Designing an antibody against a glutaredoxin

How can an antibody grip a surface where opposite charges sit side by side? This site on a glutaredoxin from an unclassified Candidatus Omnitrophota bacterium mixes arginines and acidic residues with exposed proline and tyrosine rings. A binder has to cover the nonpolar patches while offering partners to the polar groups it takes away from water.

Target sequence: MPALTLYYRDTCPYCQKVLNHLKQANISVTMKNVETAPANREELITIGGKGQIPCLVIDGKALYESDGIVTWFKKNYKK

Starting antibody Fv: VH: QVQLQQSGAELAKPGASVNLSCKASGYTFKHYVMHWVKQRPGQGLEWIGYILPEYDKVSYNQQFKDKATLTADKSSSTAYMQLSRLTYEDSSVYYCAREEFTEDDSSLGMEVWGTGTTVTVSS VL: DVLMTQIPLSLPVSLGDQASISCRSSQNLLHSGGNYYLEWYLQKPGQSPKLLIYKASTRASGVPDRFSGSGSGTDFTLKISRVEAEDLGVYYCFQDFQRPFTFGSGTKLEIK

Co-folded model of the target and the binder:
């Protein structure tokens, strides 16, 4: 499995879409909340070039957009 | 037309509880974050917390964690806030406000506000 | 907690004047490459607050061009190029960068 980190904020419905998918699929990844720890948003900007959330970082490469993230998990995440 | 209609004024005694409602119309209730905001008479605004009904996600300002309880009924498109163990300091106008998001940005602000509910705590 | 300081607390003006309201946050509200999590609201007497500006400088739908927001980091400004009677009320800045989300203390715009 590649290294996976999800950057998110709780108030964001698009973030909750991804989080709900992970919960339903029983998927555990590294989670970095930008709403409670602003340094996490600075990390995301360094990695992906923008602080947009949700963002899935896959082996250091940013994947934005909630539907794309859910699709990536459905297609690529092994158990 | 997007609207948030709040319940009527409440008069309560210290130590009691009240349940405030915020009925949404004109949009898909469960998809949007609903905030609650307090305003004491002649004072500024304080953020209480929010609920996202689709996922039953709730978050509170720590100052209100033991005071306010946020719930929602998706079938009636209504958000609720219960205020417990009332004191004179809870006398305020309470607003609900719907936040809008896009995927490119985290927030477009609280675009739609309810009419407010006045709570008066008096012995 | 992020403290939001507004100056002035009261701003008396004549109609047609330019008005300028300042909001300073105790923490930087920008992530590099991102947007500011800073909003401006107007509350007219007896009414609910109304969103004017989000992301520090973007006008909400239906807000007249005479309102403009600017600033960066910790210092933000709301300007009204020509004050009209309908602009009177209390202006609040608001940050939703970090919980708890916080409002400024308010600036009352009033006629002399």
């Amino acid at each position: 499995m590649p290294a996976l980190t999800l950057y998110y904020r709780d108030t964001c419905p698009y973030c909750q879409k991804v989080l709900n998918h992970l919960k339903q699929a029983n998927i555990s990844v590294t989670m970095k909340n930008v709403e409670t720890a602003p340094a996490n948003r600075e990390e995301l900007i360094t990695i992906g070039g923008k602080g947009q959330i949700p963002c899935l970082v896959i082996d250091g490469k940013a994947l934005y957009e909630s539907d794309g993230i859910v699709t990536w998990f459905k297609k690529n995440y092994k158990k | 037309q997007v609207q948030l209609q709040q319940s009527g004024a409440e008069l309560a005694k210290p130590g009691a509880s009240v349940n405030l409602s915020c009925k949404a119309s004109g949009y898909t209730f469960k998809h949007y974050v609903m905030h609650w905001v307090k305003q004491r008479p002649g004072q500024g605004l304080e953020w209480i917390g929010y609920i996202l009904p689709e996922y039953d996600k709730v978050s509170y300002n720590q100052q209100f964690k033991d005071k306010a309880t946020l719930t929602a009924d998706k079938s009636s498109s209504t958000a609720y806030m219960q205020l417990s163990r009332l004191t004179y300091e809870d006398s305020s106008v309470y607003y609900c406000a719907r936040e809008e998001f896009t995927e490119d940005d985290s927030s477009l602000g609280m675009e739609v506000w309810g009419t407010g509910t006045t709570v008066t705590v008096s012995s | 907690d992020v403290l939001m300081t507004q100056i002035p607390l009261s701003l008396p003006v004549s109609l047609g004047d330019q008005a300028s309201i300042s909001c300073r946050s105790s923490q930087n509200l920008l992530h590099s490459g991102g947007n500011y999590y800073l909003e401006w609201y107007l509350q007219k007497p007896g009414q609910s607050p109304k969103l004017l500006i989000y992301k520090a400088s973007t006008r909400a739908s239906g807000v007249p061009d005479r309102f403009s927001g600017s600033g960066s980091g910790t210092d933000f400004t709301l300007k009204i190029s020509r004050v009209e009677a309908e602009d009177l009320g209390v202006y609040y800045c608001f940050q939703d960068f970090q919980r708890p989300f916080t409002f400024g203390s308010g600036t009352k715009l009033e006629i002399k």

Every structure and binding outcome here is computed; none is measured. Numbering runs sequentially along each chain, and antibody residues are marked heavy or light. Each mutant is made from, and compared with, the best design so far, called the reference.

Do heavy Tyr55 to Thr and light Phe97 to Tyr strengthen or weaken binding?

Prediction: They strengthen it, and this mutant becomes the reference. Heavy Tyr55 lies against target Gln16, Lys17 and Asn20, whereas the smaller Thr makes no lasting contact; neighbouring heavy Glu54 gains a hydrogen bond to target Asn20. Light Tyr97 keeps the contact with target Pro38 and adds packing and a backbone hydrogen bond to Arg41. Either edit could account for the gain.

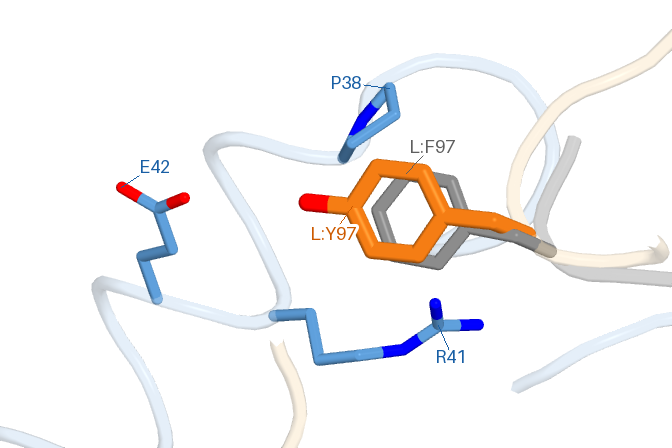
Light Phe97 to Tyr beside target Pro38, Arg41 and Glu42, with the old side chain gray, the new one orange and target residues blue. Each close-up shows one of several predicted models, with close polar atoms joined by dashes; a bond that most other predictions lack is treated as absent in the text.

Does binding drop with heavy Glu103 to Asp?

Prediction: Yes, steeply, so the reference stays. Heavy Glu103 rests against target Tyr14 and Glu65 and hydrogen-bonds to Ser66. The mutant cannot be placed reliably on the target. Asp keeps the charge but is one carbon shorter, which suggests that reach matters here.

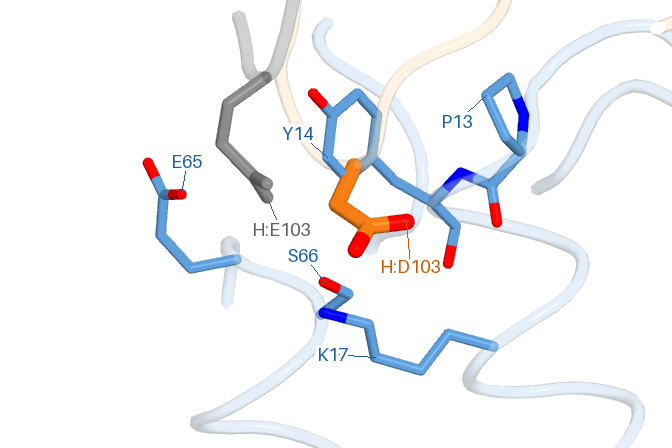
Heavy Glu103 to Asp, laid onto the earlier design's pose, near target Tyr14, Glu65 and Ser66.

Is the mutant with heavy Glu54 to Gln and light Arg99 to Gly a poorer binder than the reference?

Prediction: Yes, it is poorer and is set aside. Heavy Gln54 loses the hydrogen bond to target Asn20. Light Gly99 gives up salt bridges to target Asp10 and Glu35, plus a backbone hydrogen bond with the latter. Glycine's flexibility may loosen the loop, though both edits remove contacts.

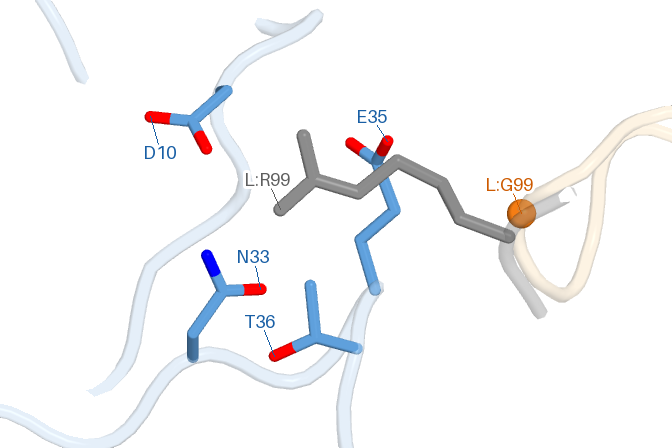
Light Arg99 to Gly near target Asp10 and Glu35.

Would heavy Asp105 to Tyr, light Leu30 to Val and light Asp96 to Ser raise or lower binding?

Prediction: Lower it greatly, most likely, so none is kept. Of the original residues, only light Asp96 has steady contacts, a salt bridge and a backbone hydrogen bond to target Arg9. Removing that charge may hurt, but the mutant has no trustworthy binding geometry to confirm it.

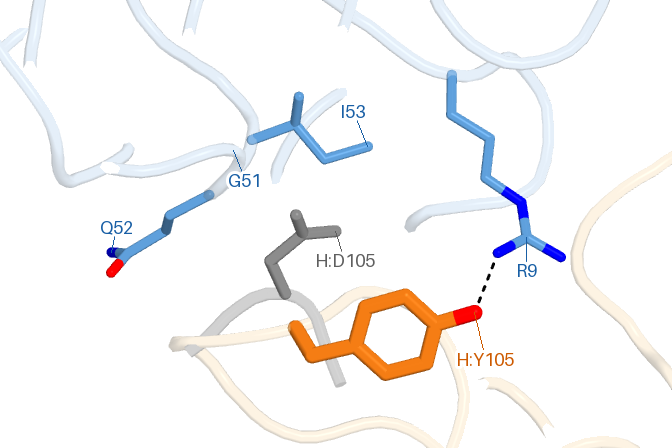
Heavy Asp105 to Tyr near target Arg9, Gln52 and Ile53.

How does affinity change with heavy Tyr50 to Val, light Arg99 to Leu and light Phe101 to His?

Prediction: It rises, giving a new reference. The antibody shifts on the target. Heavy Val50 still touches target Thr11 but loses the tyrosine's contact with Asp10 and hydrogen bond to Glu35. Light His101 now hydrogen-bonds to that glutamate, where Phe had touched target Thr11. Light Leu99 trades the salt bridges for packing against target Glu35 and keeps the backbone bond. Together, these changes appear to outweigh the lost charge pairs.

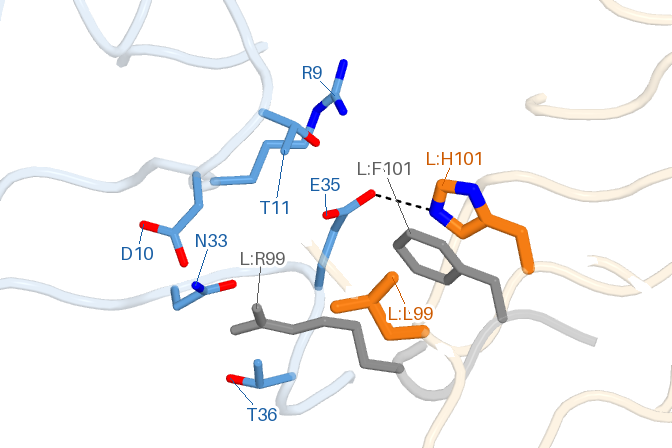
Light Arg99 to Leu and light Phe101 to His near target Asp10, Thr11 and Glu35.

Does heavy Ser59 to Asn deserve priority when choosing binders to make?

Prediction: No, binding falls, and Ser stays. Ser only grazes target Asp10, Thr11 and Glu35. Asn adds a hydrogen bond to target Thr11, while heavy Leu52 loses contact with target Gln16. The new bond may not repay the cost of stripping water from the amide.

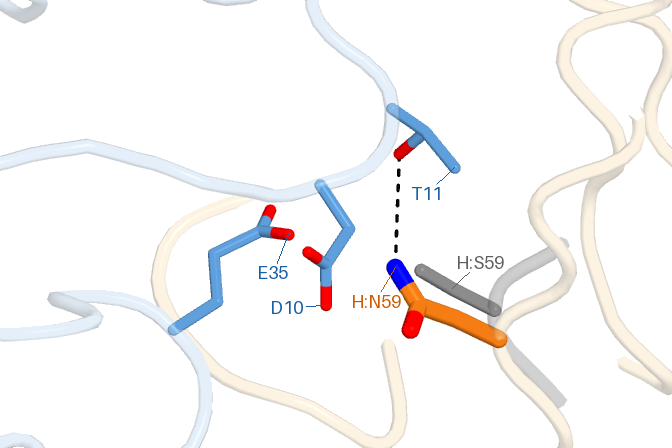
Heavy Ser59 to Asn near target Asp10, Thr11 and Glu35.

Do light Ser32 to Tyr and light Leu99 to Ala strengthen or weaken binding?

Prediction: They weaken it severely and are dropped. Both positions keep their contacts, with target Lys50 and Glu35 respectively. Elsewhere, backbone hydrogen bonds vanish between light His31 and target Gly51, and between light Tyr97 and target Arg41. The changes in size may unsettle both loops.

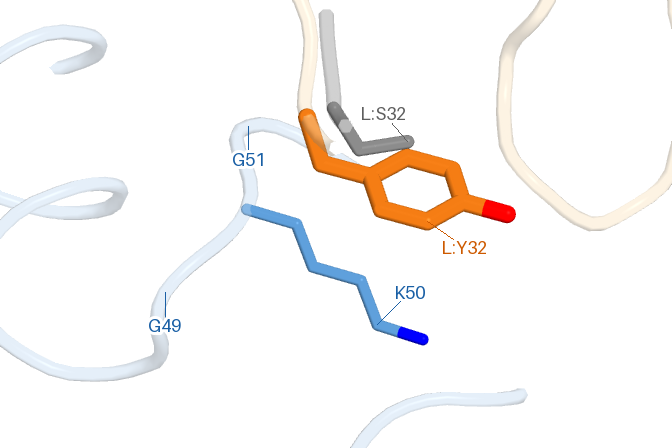
Light Ser32 to Tyr near target Gly49, Lys50 and Gly51.

Does binding drop with light Asp96 to Asn and light Leu99 to Val?

Prediction: Yes, it drops, and the reference stands. Light Asn96 loses a faint contact with target Glu35, while light Val99 keeps leucine's packing and backbone bond there. These small differences do not explain the loss.

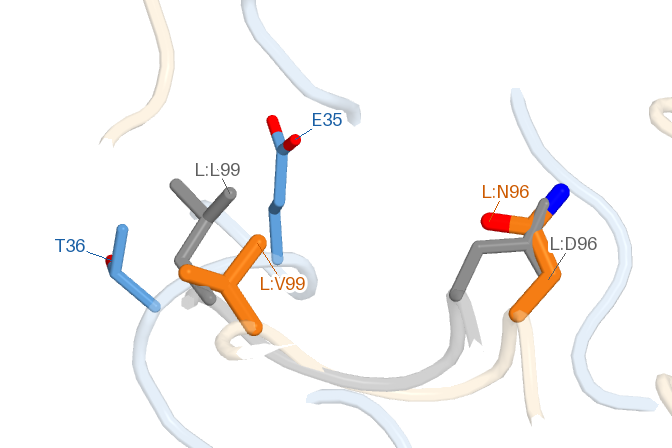
Light Leu99 to Val and light Asp96 to Asn near target Glu35 and Thr36.

Do heavy Thr55 to Pro, heavy Ser59 to Tyr and heavy Phe101 to Tyr make a poorer binder?

Prediction: Yes, a far poorer one, which is discarded. Heavy Pro55 touches target Asn20 as well as Gln16, heavy Tyr59 settles against target Asp10 and Thr11, and the heavy 101 ring moves from target Arg9 to Cys12, Pro13 and Tyr14. However, heavy Asp105 loses its salt bridge to target Arg9, and light His31 its backbone bond to target Gly51. The extra packing seems a poor substitute.

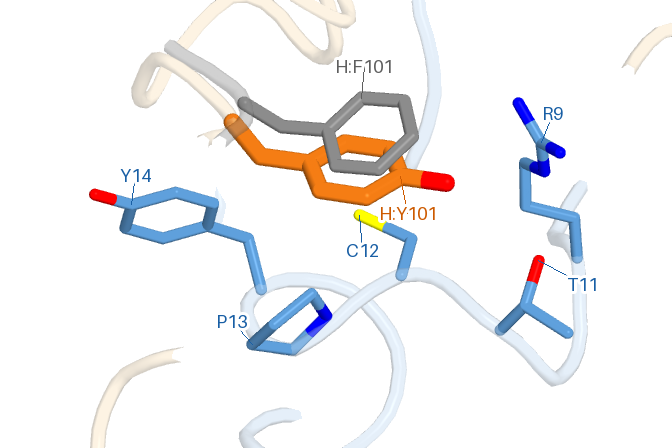
Heavy Phe101 to Tyr near target Arg9, Cys12, Pro13 and Tyr14.

Would heavy Val50 to Arg and light Tyr97 to Trp raise or lower binding?

Prediction: Probably lower it, so neither is kept. Heavy Arg50 adds a hydrogen bond to target Thr11 and a salt bridge to Glu35, but sits near the target's positive Arg9. Light Trp97 extends its packing from target Arg41 to Pro38 and Glu42. Repulsion or charge burial could outweigh these additions.

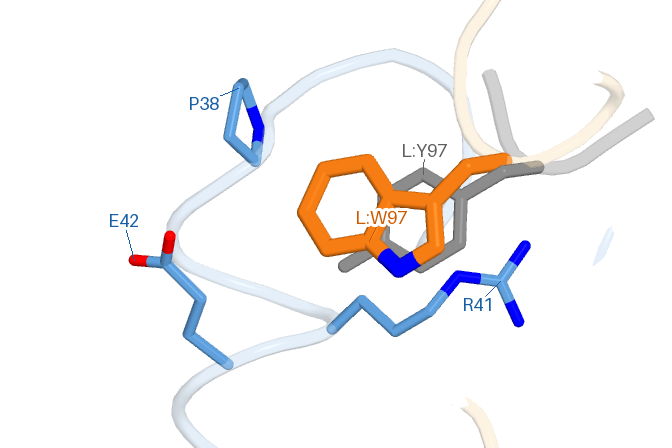
Light Tyr97 to Trp near target Pro38, Arg41 and Glu42.

What happens to affinity with heavy Ser59 to Asn and heavy Phe101 to Trp?

Prediction: It falls, leaving the reference unchanged. Heavy Asn59 again hydrogen-bonds to target Thr11, and heavy Trp101 covers target Cys12, Pro13 and Tyr14 besides Arg9. The Asn edit is unfavorable alone, so all that can be said of the larger ring is that it fails to compensate.

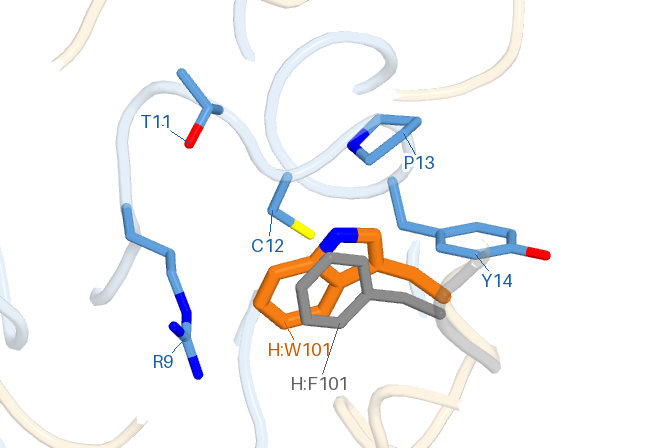
Heavy Phe101 to Trp near target Arg9, Cys12, Pro13 and Tyr14.

Should a mutant with heavy Ser59 to Asp, heavy Glu103 to Leu and light Leu99 to Met be prioritized?

Prediction: No, binding falls sharply, and the reference stays. No dependable model of the complex emerges. Leucine's side chain cannot make the hydrogen bonds that heavy Glu103 forms with target Ser66, and heavy Asp59 would bring negative charge near target Asp10 and Glu35. Any of the three edits may contribute.

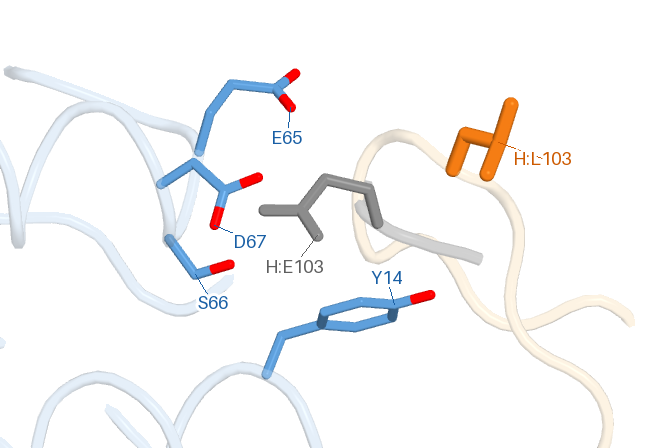
Heavy Glu103 to Leu near target Tyr14, Glu65 and Ser66.

Do heavy Thr55 to Asn and light Tyr37 to Leu strengthen or weaken binding?

Prediction: They strengthen it, and both enter the reference. Heavy Asn55 keeps the packing against target Gln16 and adds a hydrogen bond, a natural pairing for two amides. Light Leu37 loses the tyrosine's hydrogen bond and most of its contact with target Arg41, while light Gln27 gains a hydrogen bond to target Glu42. Each edit's share is unknown.

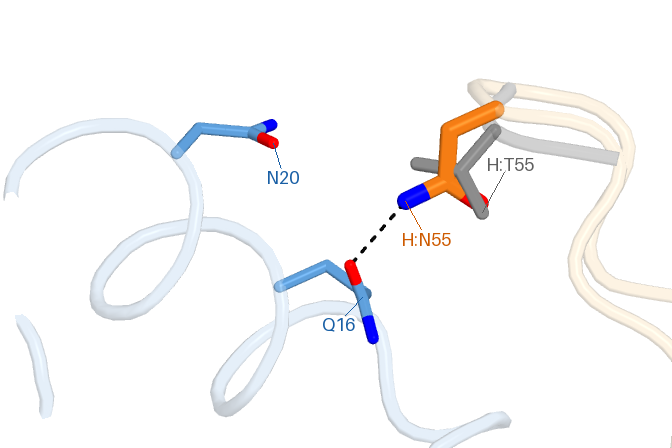
Heavy Thr55 to Asn near target Gln16 and Asn20.

Does binding drop with heavy Leu52 to Arg, heavy Phe101 to Val and light Leu30 to Arg?

Prediction: Yes, drastically, and all three are dropped. In the reference, heavy Leu52 touches target Pro13 and Gln16, heavy Phe101 touches target Arg9 and Pro13, and light Leu30 meets target Ile45. The mutant's placement is uncertain, but arginines plausibly suit these largely nonpolar contacts badly.

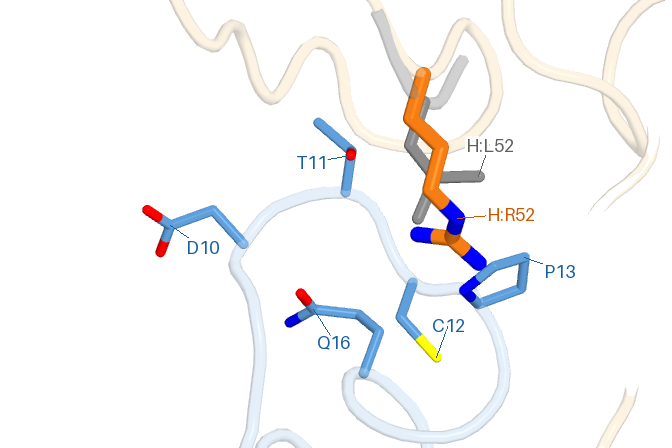
Heavy Leu52 to Arg near target Thr11, Pro13 and Gln16.

Do light Gln98 to Val and light Leu99 to Thr make a poorer binder than the reference?

Prediction: Yes, a poorer one, so neither is kept. Light Val98 touches target Glu35 as well as Pro38, and light Thr99 preserves leucine's contacts with target Glu35. Light Gln27 loses its hydrogen bond to target Glu42, which may contribute.

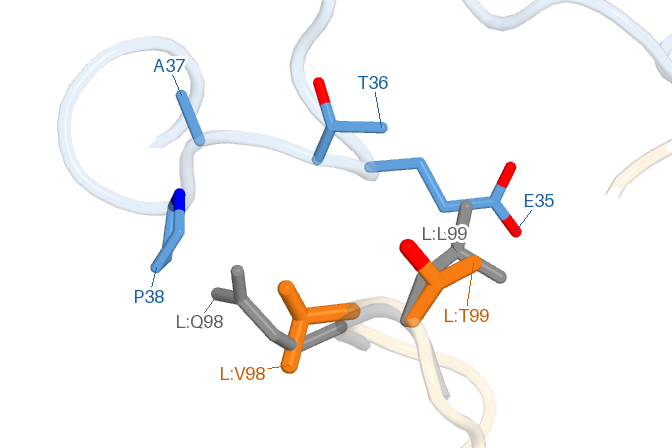
Light Gln98 to Val and light Leu99 to Thr near target Glu35, Ala37 and Pro38.

Would light Leu99 to Ala alone raise or lower binding?

Prediction: Lower it, most likely, so Leu stays. Ala retains both the backbone bond and the packing with target Glu35, so the contacts offer no clear cause. Leucine may simply bury more surface.

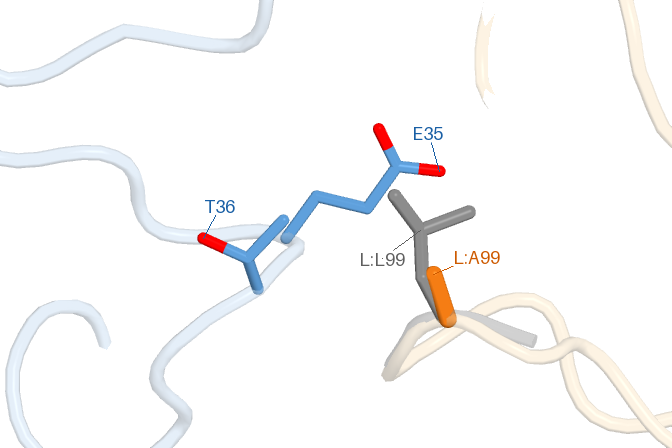
Light Leu99 to Ala near target Glu35 and Thr36.

How does affinity respond to heavy Phe101 to Pro?

Prediction: It rises, and this mutant becomes the reference. Pro keeps the contact with target Pro13 but leaves target Arg9, whose salt bridge switches from light Asp96 to heavy Asp105. Light Gln98 gains a hydrogen bond to the backbone of target Val34, although heavy Asn55 loses its bond to target Gln16. Proline may stiffen the loop in a useful shape while making room around the arginine.

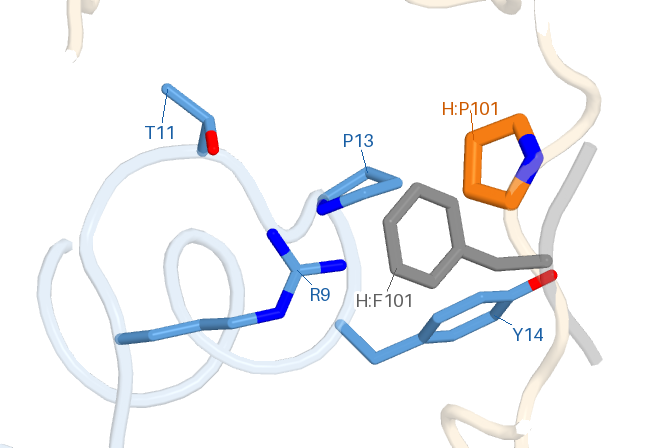
Heavy Phe101 to Pro near target Arg9, Thr11, Pro13 and Tyr14.

This is the best design overall, predicted to bind far better than the start, with a confidently modelled interface. It carries heavy Val50, Asn55 and Pro101, and light Leu37, Tyr97, Leu99 and His101.

Final sequence: VH: QVQLQQSGAELAKPGASVNLSCKASGYTFKHYVMHWVKQRPGQGLEWIGVILPENDKVSYNQQFKDKATLTADKSSSTAYMQLSRLTYEDSSVYYCAREEPTEDDSSLGMEVWGTGTTVTVSS VL: DVLMTQIPLSLPVSLGDQASISCRSSQNLLHSGGNYLLEWYLQKPGQSPKLLIYKASTRASGVPDRFSGSGSGTDFTLKISRVEAEDLGVYYCFQDYQLPHTFGSGTKLEIK

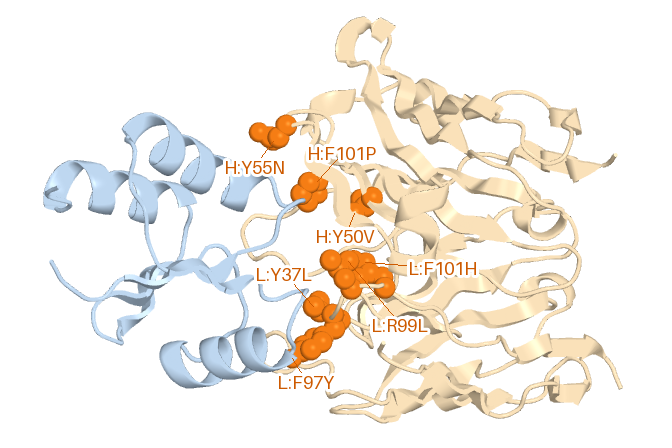
The final complex, with the target pale blue, the binder pale orange and side chains that differ from the start as orange spheres.

What does this target want from a binder?

On the heavy chain, the predictions favor a long polar Glu103 reaching target Ser66, an acidic Asp105 paired with target Arg9, and nonpolar Val50, Leu52 and Pro101 over target Thr11 and Pro13. Asn suits heavy 55 beside target Gln16, and a small Ser suits heavy 59.

On the light chain, they favor backbone hydrogen bonds from His31, Tyr97 and Leu99 to target Gly51, Arg41 and Glu35 respectively. Light His101 offers that glutamate a polar partner, and light Leu30 covers target Ile45.

Single edits argue against shortening heavy Glu103, putting Asn at heavy 59 or trimming light Leu99 to Ala. Combined edits caution, less certainly, against arginine at the nonpolar contacts and larger rings at heavy 101. Extra contacts alone often fail to improve predicted binding, so the existing backbone bonds and polar pairings are worth protecting.